# Changing an antibody Fv against a Bacteroidota eCIS core domain-containing protein

The target, an eCIS core domain-containing protein: MNYFRIKENSFIARLAAGKLRAKNVAMVIGRTIYLYGVTSPAFLADEHWVRHELKHIEQYQRYGVLKFLFKYLVQSIKHGYYNNPLEKEARAAENDAAILARFVLKPKDQGQV

The starting antibody Fv: VH: QVQLVQSGSEVKKPGASVKVSCKASGYTFTNFSLSWVRQAPGQGLEWMGWIGVVRGTAKYGNNLQGRVTVTTDTSTATAYMEVRSLTSDDTAVYYCARRGKTLEDPTMEVWGQGTLVTVSS VL: DVVMTQSPLSLPVTLGQPASISCRSSQSLQYNADNIFLNWFQQRPGQSPRRLIYKGSNRDSGVPDRFSGSGSGTTFTLKISRVEAEDVGIYYCMQSLQYPFTFGQGTKVEIK

Computed backbone of the complex, before any changes:
């Protein structure tokens, strides 16, 4: 069974929110969704947002972390953020209720602390 | 004591707009998405759309795109649905509904009392 | 869109007897054994809809155990083991696999 984790009040997500001038941000690195400006319960209640970010986790698993980051950057330069094929795929996943069935949310720090 | 309390019934002429409010209480408003469902007299239920409260992003049913706007006001814990360019086919009871509590339950667990909108010439 | 077809559309019942409502989808609503995207709603006369069953067979809080949901793939059933007077109303199935969510036509349950 695939899994994901959430980290609230992330410094990396805060930097992204500042650069994007966004009040709230969710960003994926590996299997972890980093939040800024939104609590875990509020993020999880937005099922389209959750599905979008879970697709990015699947993309990380397809390419590996470094290769995905490189590919994401290249595609964003070529096509812009909105038309980045990786973002198009994530937006298409927003209508896929079954994607969540492929994942289990792990308690973030129970196994790490 | 989770409640969704909707605005009162309305009578409109064809071509007008209507805005229905849905005030939430008894839970943290930003922790749940909302759906809108309508029911024409003597007819079944039609899902109209959905809104994620934090981002304010919405999804709509295919037959309603372009005429329907759903919004929220987090400071008053109130959701709104506006239908523009009304026709007699829009006469219905309109419901707001909140999703379930768990990640796996995005469907309408809690319902408002409904708002009758009558469109007549 | 996923098409939901209910049968029967009208169901006269006798108090104390079982009742059964069928729902069929145009595509599978079952991802695996635990992930079934089928829900049941009840609408009593003059009232808002009330959810009875979610994820195929899970009863909502406060729903009597005489209501049960079953089925898999594309075919689903809501059963009432012993009909009571308060069970009069219209019952709808709804798929939650993909947007837009879609309902069956409804089954009107009436006491004979």
């Amino acid at each position: 069974m695939n899994y994901f984790r959430i980290k609230e009040n992330s410094f990396i997500a805060r930097l992204a929110a500042g650069k994007l001038r966004a009040k709230n941000v969710a960003m994926v690195i590996g299997r972890t969704i980093y939040l800024y400006g939104v609590t875990s319960p509020a993020f999880l209640a937005d099922e389209h947002w959750v599905r979008h970010e879970l697709k990015h986790i699947e993309q990380y698993q397809r390419y590996g972390v470094l290769k995905f980051l490189f590919k994401y950057l290249v595609q964003s330069i070529k096509h812009g953020y909105y038309n980045n094929p990786l973002e198009k795929e994530a937006r298409a996943a927003e209508n896929d209720a079954a994607i969540l069935a492929r994942f289990v949310l792990k308690p973030k720090d129970q196994g790490q602390v | 004591q989770v409640q969704l309390v909707q605005s009162g019934s309305e009578v409109k002429k064809p071509g007008a707009s209507v805005k229905v409010s849905c005030k939430a209480s008894g839970y943290t408003f930003t922790n749940f998405s909302l759906s809108w469902v309508r029911q024409a007299p003597g007819q079944g239920l039609e899902w109209m759309g959905w809104i994620g409260v934090v981002r304010g992003t919405a999804k709509y049913g295919n037959n309603l795109q372009g005429r329907v706007t759903v919004t929220t006001d987090t400071s008053t814990a109130t959701a709104y649905m506006e239908v523009r360019s009304l026709t007699s086919d829009d006469t219905a009871v309109y419901y707001c509904a909140r999703r379930g509590k768990t990640l796996e339950d995005p469907t309408m667990e809690v319902w408002g009392q409904g708002t009758l909108v009558t469109v007549s010439s | 869109d996923v098409v939901m077809t209910q049968s029967p559309l009208s169901l006269p019942v006798t108090l104390g007897q079982p009742a059964s409502i069928s729902c069929r989808s145009s595509q599978s609503l079952q991802y695996n054994a635990d992930n079934i995207f089928l829900n049941w709603f009840q609408q009593r006369p003059g009232q808002s809809p009330r959810r009875l069953i979610y994820k195929g067979s899970n009863r909502d809080s406060g729903v009597p155990d005489r209501f049960s949901g079953s089925g898999s793939g594309t075919t689903f059933t809501l059963k009432i083991s012993r009909v009571e007077a308060e069970d009069v109303g219209i019952y709808y199935c709804m798929q939650s696999l993909q947007y837009p969510f879609t309902f069956g036509q409804g089954t009107k349950v009436e006491i004979k």

The target site is mostly helical, spanning V38 to R51 and R91 to R102. Residues marked heavy or light are the antibody's, numbered sequentially along each chain, and all others are the target's. Every structure and binding outcome here is predicted by a model rather than measured.

## Trial 1: heavy F32→V

What does shrinking heavy F32 in CDR-H1 to valine do? It is expected to hurt. The phenylalanine only grazes A45, and the variant cannot be placed reliably. That faint contact explains little, though the ring may support its loop.

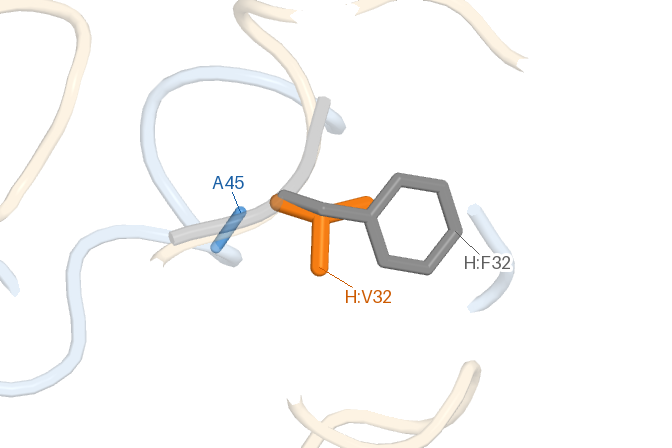
Heavy F32→V near A45, with the old side chain gray, the new one orange and the target blue. The close-ups each come from a single predicted structure, whose polar contacts are dashed; the description keeps to bonds found in a majority of the models.

## Trial 2: heavy L103→R, light Y31→S, light S96→R

How do heavy L103→R, light Y31→S and light S96→R fare together? They bring a large predicted loss. Beforehand, heavy L103 rests against L44 and L100, light Y31 covers A98, A101 and R102, and light S96 brushes A97. The variant's pose is uncertain. Added charge and a lost ring plausibly suit this largely nonpolar surface poorly, but no change is isolated.

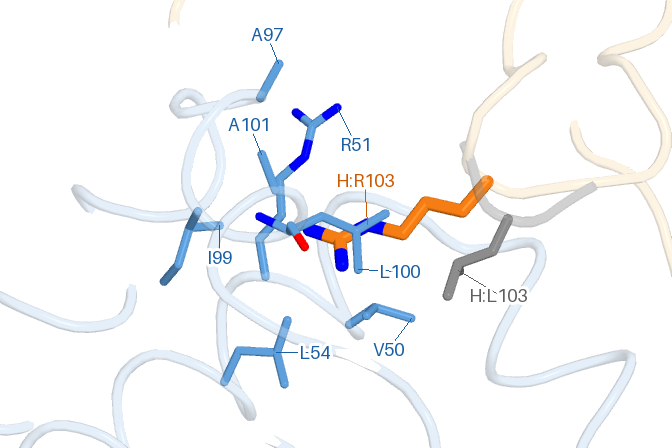
Heavy L103→R, overlaid on the earlier pose, near V50, R51 and L100.

## Trial 3: heavy G52→T, light F37→Y, light S96→G

What follows from heavy G52→T with light F37→Y and S96→G? The set is predicted to be harmless. Heavy T52 meets D46 more fully than glycine does, but light Y37 only skims A97 and L100, whereas phenylalanine sits against A97 and A98. Light G96 gives up a faint touch on A97. Gains and losses may cancel, and the starting design remains the running best.

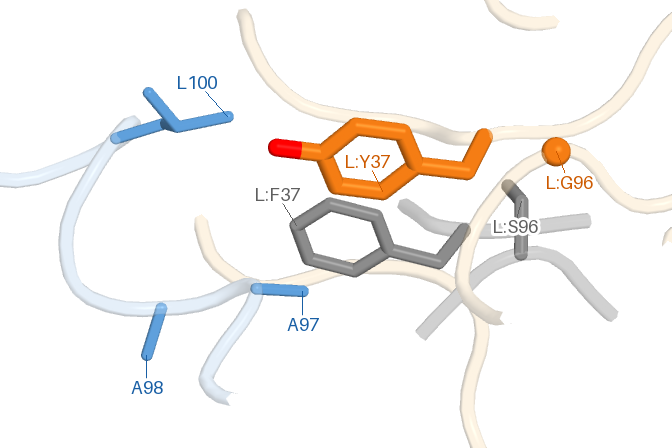
Light F37→Y and S96→G with A97, A98 and L100.

## Trial 4: heavy R99→Q, light Y31→D, light F37→Q

What happens with heavy R99→Q, light Y31→D and light F37→Q? The combination is computed to be unfavorable. It removes the heavy R99 salt bridge to E47 and puts polar groups where light-chain rings cover A97, A98 and A101. No dependable pose emerges, and any of the changes could contribute.

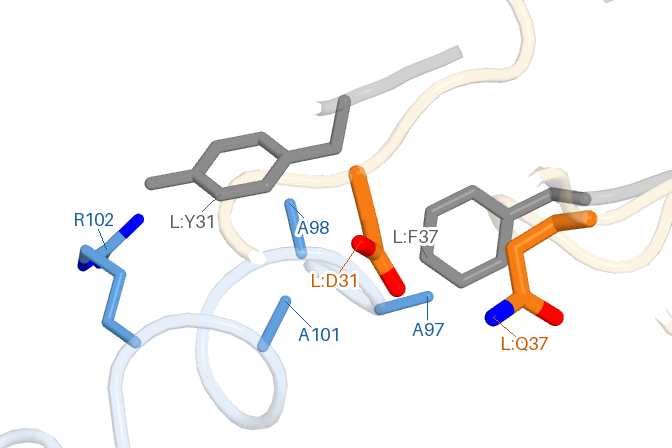
Light Y31→D and F37→Q, overlaid on the earlier pose, near A97, A98, A101 and R102.

## Trial 5: heavy R99→A

What if heavy R99 in CDR-H3 alone becomes alanine? The result is a predicted loss. Alanine cannot replace arginine's reach to A45 or its charge pairing with E47, and the pose becomes uncertain. The starting design appears to rely on these contacts.

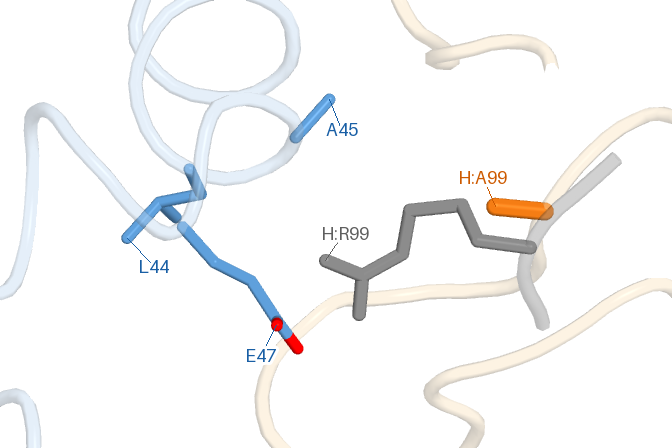
Heavy R99→A with L44, A45 and E47.

## Trial 6: heavy P106→Y

How does tyrosine fare in place of heavy P106 in CDR-H3? The modelled interface improves. Proline contacts only E47, while tyrosine also reaches A97, so its ring plausibly ties the two stretches of the site together. Heavy R99 adds a hydrogen bond to the A45 backbone, and light Y99 meets N95. This becomes the running best.

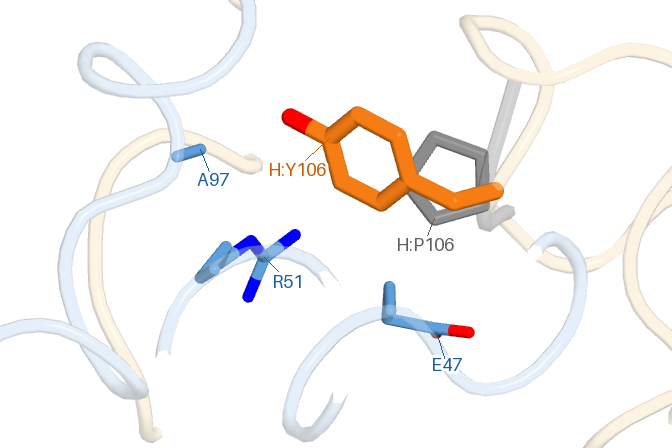
Heavy P106→Y with E47, R51 and A97.

## Trial 7: heavy R99→A

What does heavy R99→A do with heavy Y106 present? Here it is computed to be neutral. The bonds to E47 and A45 disappear, but heavy T102 settles against L44 and A45, and heavy L103 trades L100 for L105. The tyrosine seems to make the arginine dispensable, so a change's effect can depend on its background. The running best keeps heavy R99.

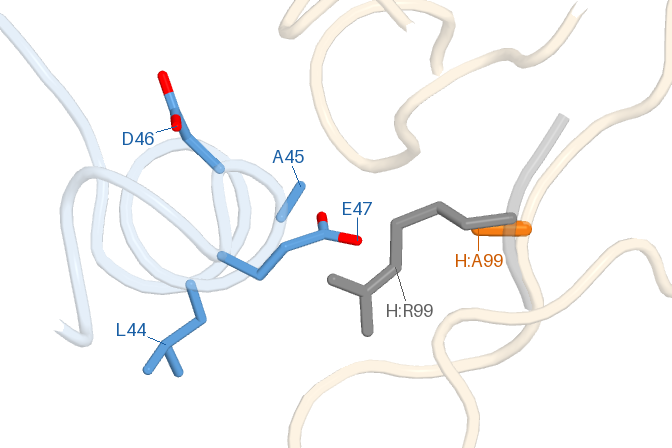
Heavy R99→A with L44, A45, D46 and E47.

## Trial 8: heavy N31→D, V54→A, R99→G

What comes of combining heavy N31→D, V54→A and R99→G? They are expected to hurt badly. In the running best, heavy N31 meets A42, heavy V54 covers V38 and A42, and heavy R99 holds A45 and E47. The variant has no trustworthy placement. Reduced nonpolar cover or a floppier CDR-H3 could be responsible.

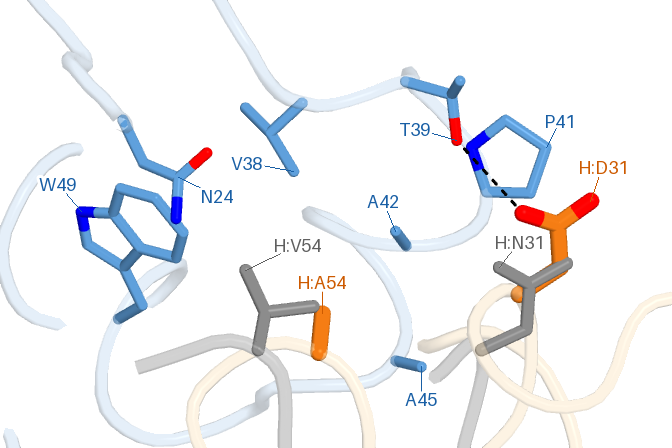
Heavy N31→D and V54→A near V38, P41, A42 and A45.

## Trial 9: heavy N31→Y, F32→V, Y106→F

How does the design respond to heavy N31→Y, F32→V and Y106→F? The modelled interface deteriorates sharply. The original residues touch A42, A45, and E47 with A97, respectively, while the new pose is unreliable. Heavy F32→V is already a predicted loss alone, so this says little about the bulk at heavy 31 or the hydroxyl at heavy 106.

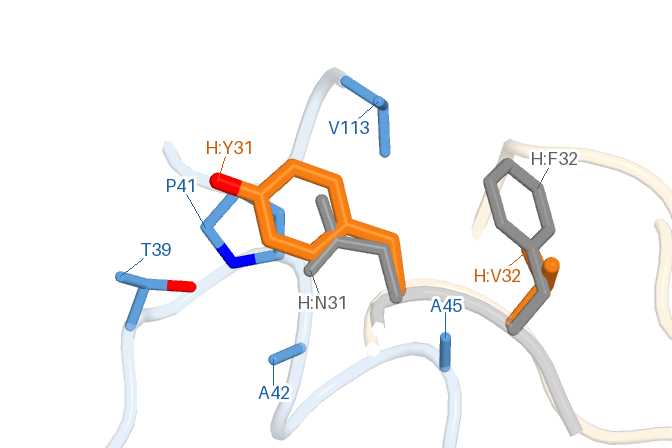
Heavy N31→Y and F32→V near T39, P41, A42 and A45.

## Trial 10: light A33→P

What does proline do in place of light A33 in CDR-L1? It is predicted to be harmless. Neither residue makes lasting contact with the target, and the loop apparently accepts the stiffer backbone. The change is not kept.

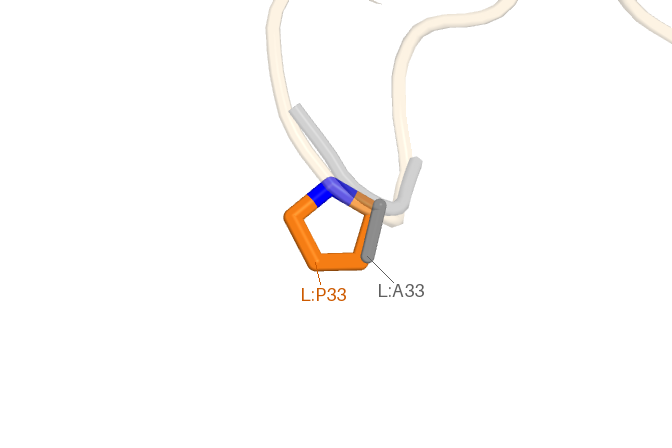
Light A33→P, with no target residue close enough to draw.

## Trial 11: heavy N31→I, W50→R, R99→K

What is the effect of heavy N31→I, W50→R and R99→K? Together they are predicted to be harmful. Heavy I31 adds contact with P41, but heavy R50 merely touches E47, whereas tryptophan spans D46 to H48 and hydrogen-bonds to E47. Heavy K99 keeps A45 contact without the salt bridge, and heavy S33 loses its E47 hydrogen bond. Positive charge near E47 seems no substitute for well-placed bonds.

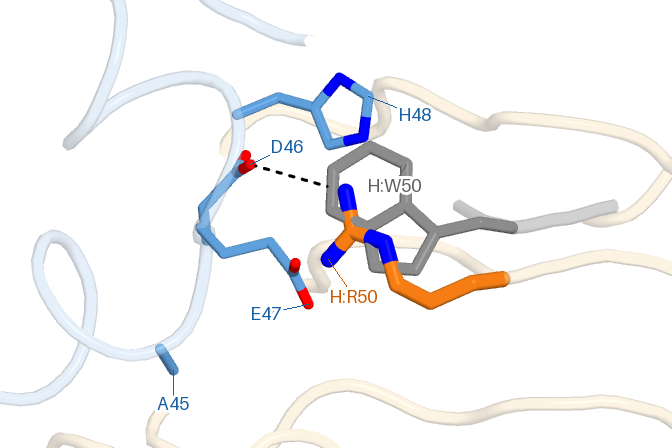
Heavy W50→R with A45, D46, E47 and H48.

## Trial 12: heavy G52→H

What happens when heavy G52 in CDR-H2 becomes histidine? This is computed to be strongly unfavorable. Glycine lies just within reach of D46, and with histidine the pose is in doubt. Threonine is tolerated alongside other changes in trial 3, so there may be room for a small side chain but not a ring.

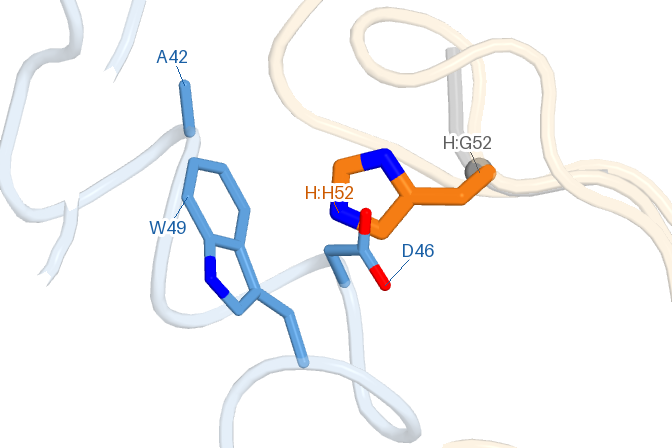
Heavy G52→H, overlaid on the earlier pose, near A42, D46 and W49.

## Trial 13: light N35→G

What does removing the side chain of light N35 in CDR-L1 do? The prediction is essentially unchanged. Contact with A101 fades, while heavy L103 shifts from L44 to V50 and heavy Y106 reaches L100. The asparagine seems to contribute little, though the running best retains it.

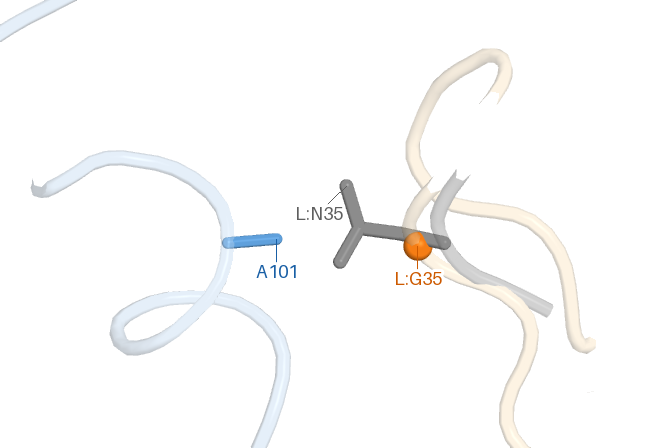
Light N35→G beside A101.

## Trial 14: heavy N31→D, light D60→A, light Y99→S

How do heavy N31→D, light D60→A and light Y99→S perform together? They give a large predicted gain. Light Y99 in CDR-L3 hydrogen-bonds to H48 and touches N95. Serine gives up H48 but forms a backbone-to-backbone hydrogen bond with N95, and heavy K59 reaches E94. Heavy D31 only skirts T39, P41, A42 and A45, and light 60 stays out of contact.

The smaller serine may let its loop sit closer, but no change can be credited alone. All three enter the running best.

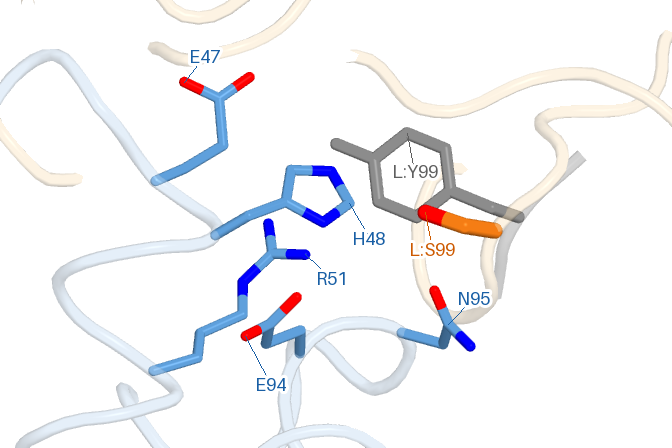
Light Y99→S with H48, E94 and N95.

## Trial 15: heavy R55→N

What does asparagine do in place of heavy R55 in CDR-H2? It is expected to hurt severely. Both residues lie against W49, but the shorter, neutral asparagine loses the salt bridge to D46. Heavy V54 also leaves A42, and light F37 leaves A98. The charge pair probably anchors this side of the interface.

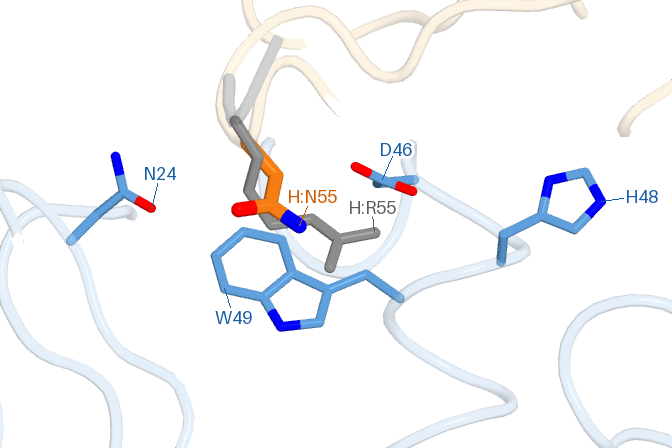
Heavy R55→N with N24, D46, H48 and W49.

## Trial 16: heavy R99→W

How does tryptophan fare at heavy R99? It causes a large predicted loss. It finds no steady target contact, and besides arginine's own bonds, the hydrogen bonds from heavy S33 and W50 to E47 vanish. Since alanine is tolerated in trial 7, on an earlier design, the bulky ring probably disrupts its neighbors beyond simply removing a charge.

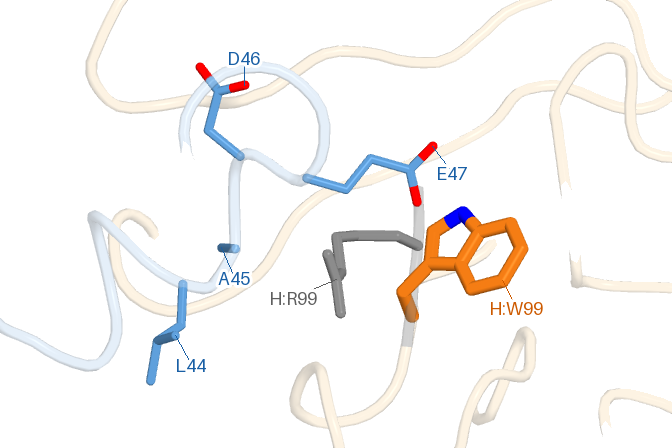
Heavy R99→W with L44, A45, D46 and E47.

## Trial 17: heavy W50→Y, heavy R55→Y, light N35→Y

What results from tyrosines at heavy W50, heavy R55 and light N35? The modelled interface deteriorates greatly. Heavy Y50 hydrogen-bonds to D46 as well as E47, and light Y35 extends from A101 to L100. Heavy Y55, however, keeps W49 without the D46 salt bridge. That echoes trial 15 and is the likeliest cause, although the changes are not separated.

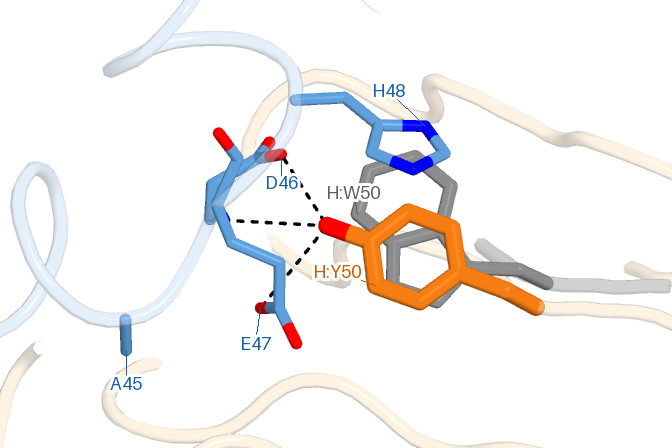
Heavy W50→Y with A45, D46, E47 and H48.

## The overall best design

The design from trial 14 carries heavy N31→D and P106→Y with light D60→A and Y99→S. It is predicted to be far better than the start, with a confidently modelled interface.

Its sequence: VH: QVQLVQSGSEVKKPGASVKVSCKASGYTFTDFSLSWVRQAPGQGLEWMGWIGVVRGTAKYGNNLQGRVTVTTDTSTATAYMEVRSLTSDDTAVYYCARRGKTLEDYTMEVWGQGTLVTVSS VL: DVVMTQSPLSLPVTLGQPASISCRSSQSLQYNADNIFLNWFQQRPGQSPRRLIYKGSNRASGVPDRFSGSGSGTTFTLKISRVEAEDVGIYYCMQSLQSPFTFGQGTKVEIK

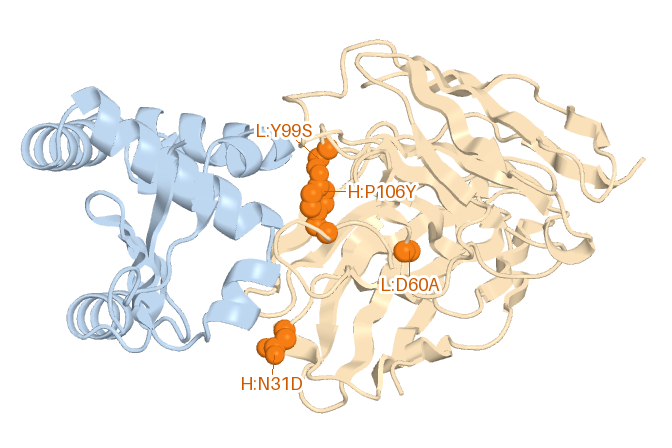
The final complex, target pale blue and binder pale orange, with side chains that differ from the start as orange spheres.

## What this target wants

The predictions favor precise partners for the target's acidic residues. D46 pairs with arginine at heavy 55, and E94 with lysine at heavy 59. E47 takes hydrogen bonds from heavy S33 and W50 and a salt bridge from heavy R99, although alanine there is tolerated with heavy Y106 present.

They also favor tyrosine at heavy 106, spanning E47 and A97. Nonpolar surfaces are covered by heavy V54 and L103 and the rings of light Y31 and F37, though these are changed only in combinations. Light L97 and the small light S99 bond through their backbones to A97 and N95. Light 33 and 35 appear more forgiving.

The predictions argue against removing the charge at heavy 55, shrinking heavy F32 to valine, placing bulky rings at heavy 52 or 99, and swapping several nonpolar contacts for polar ones at once.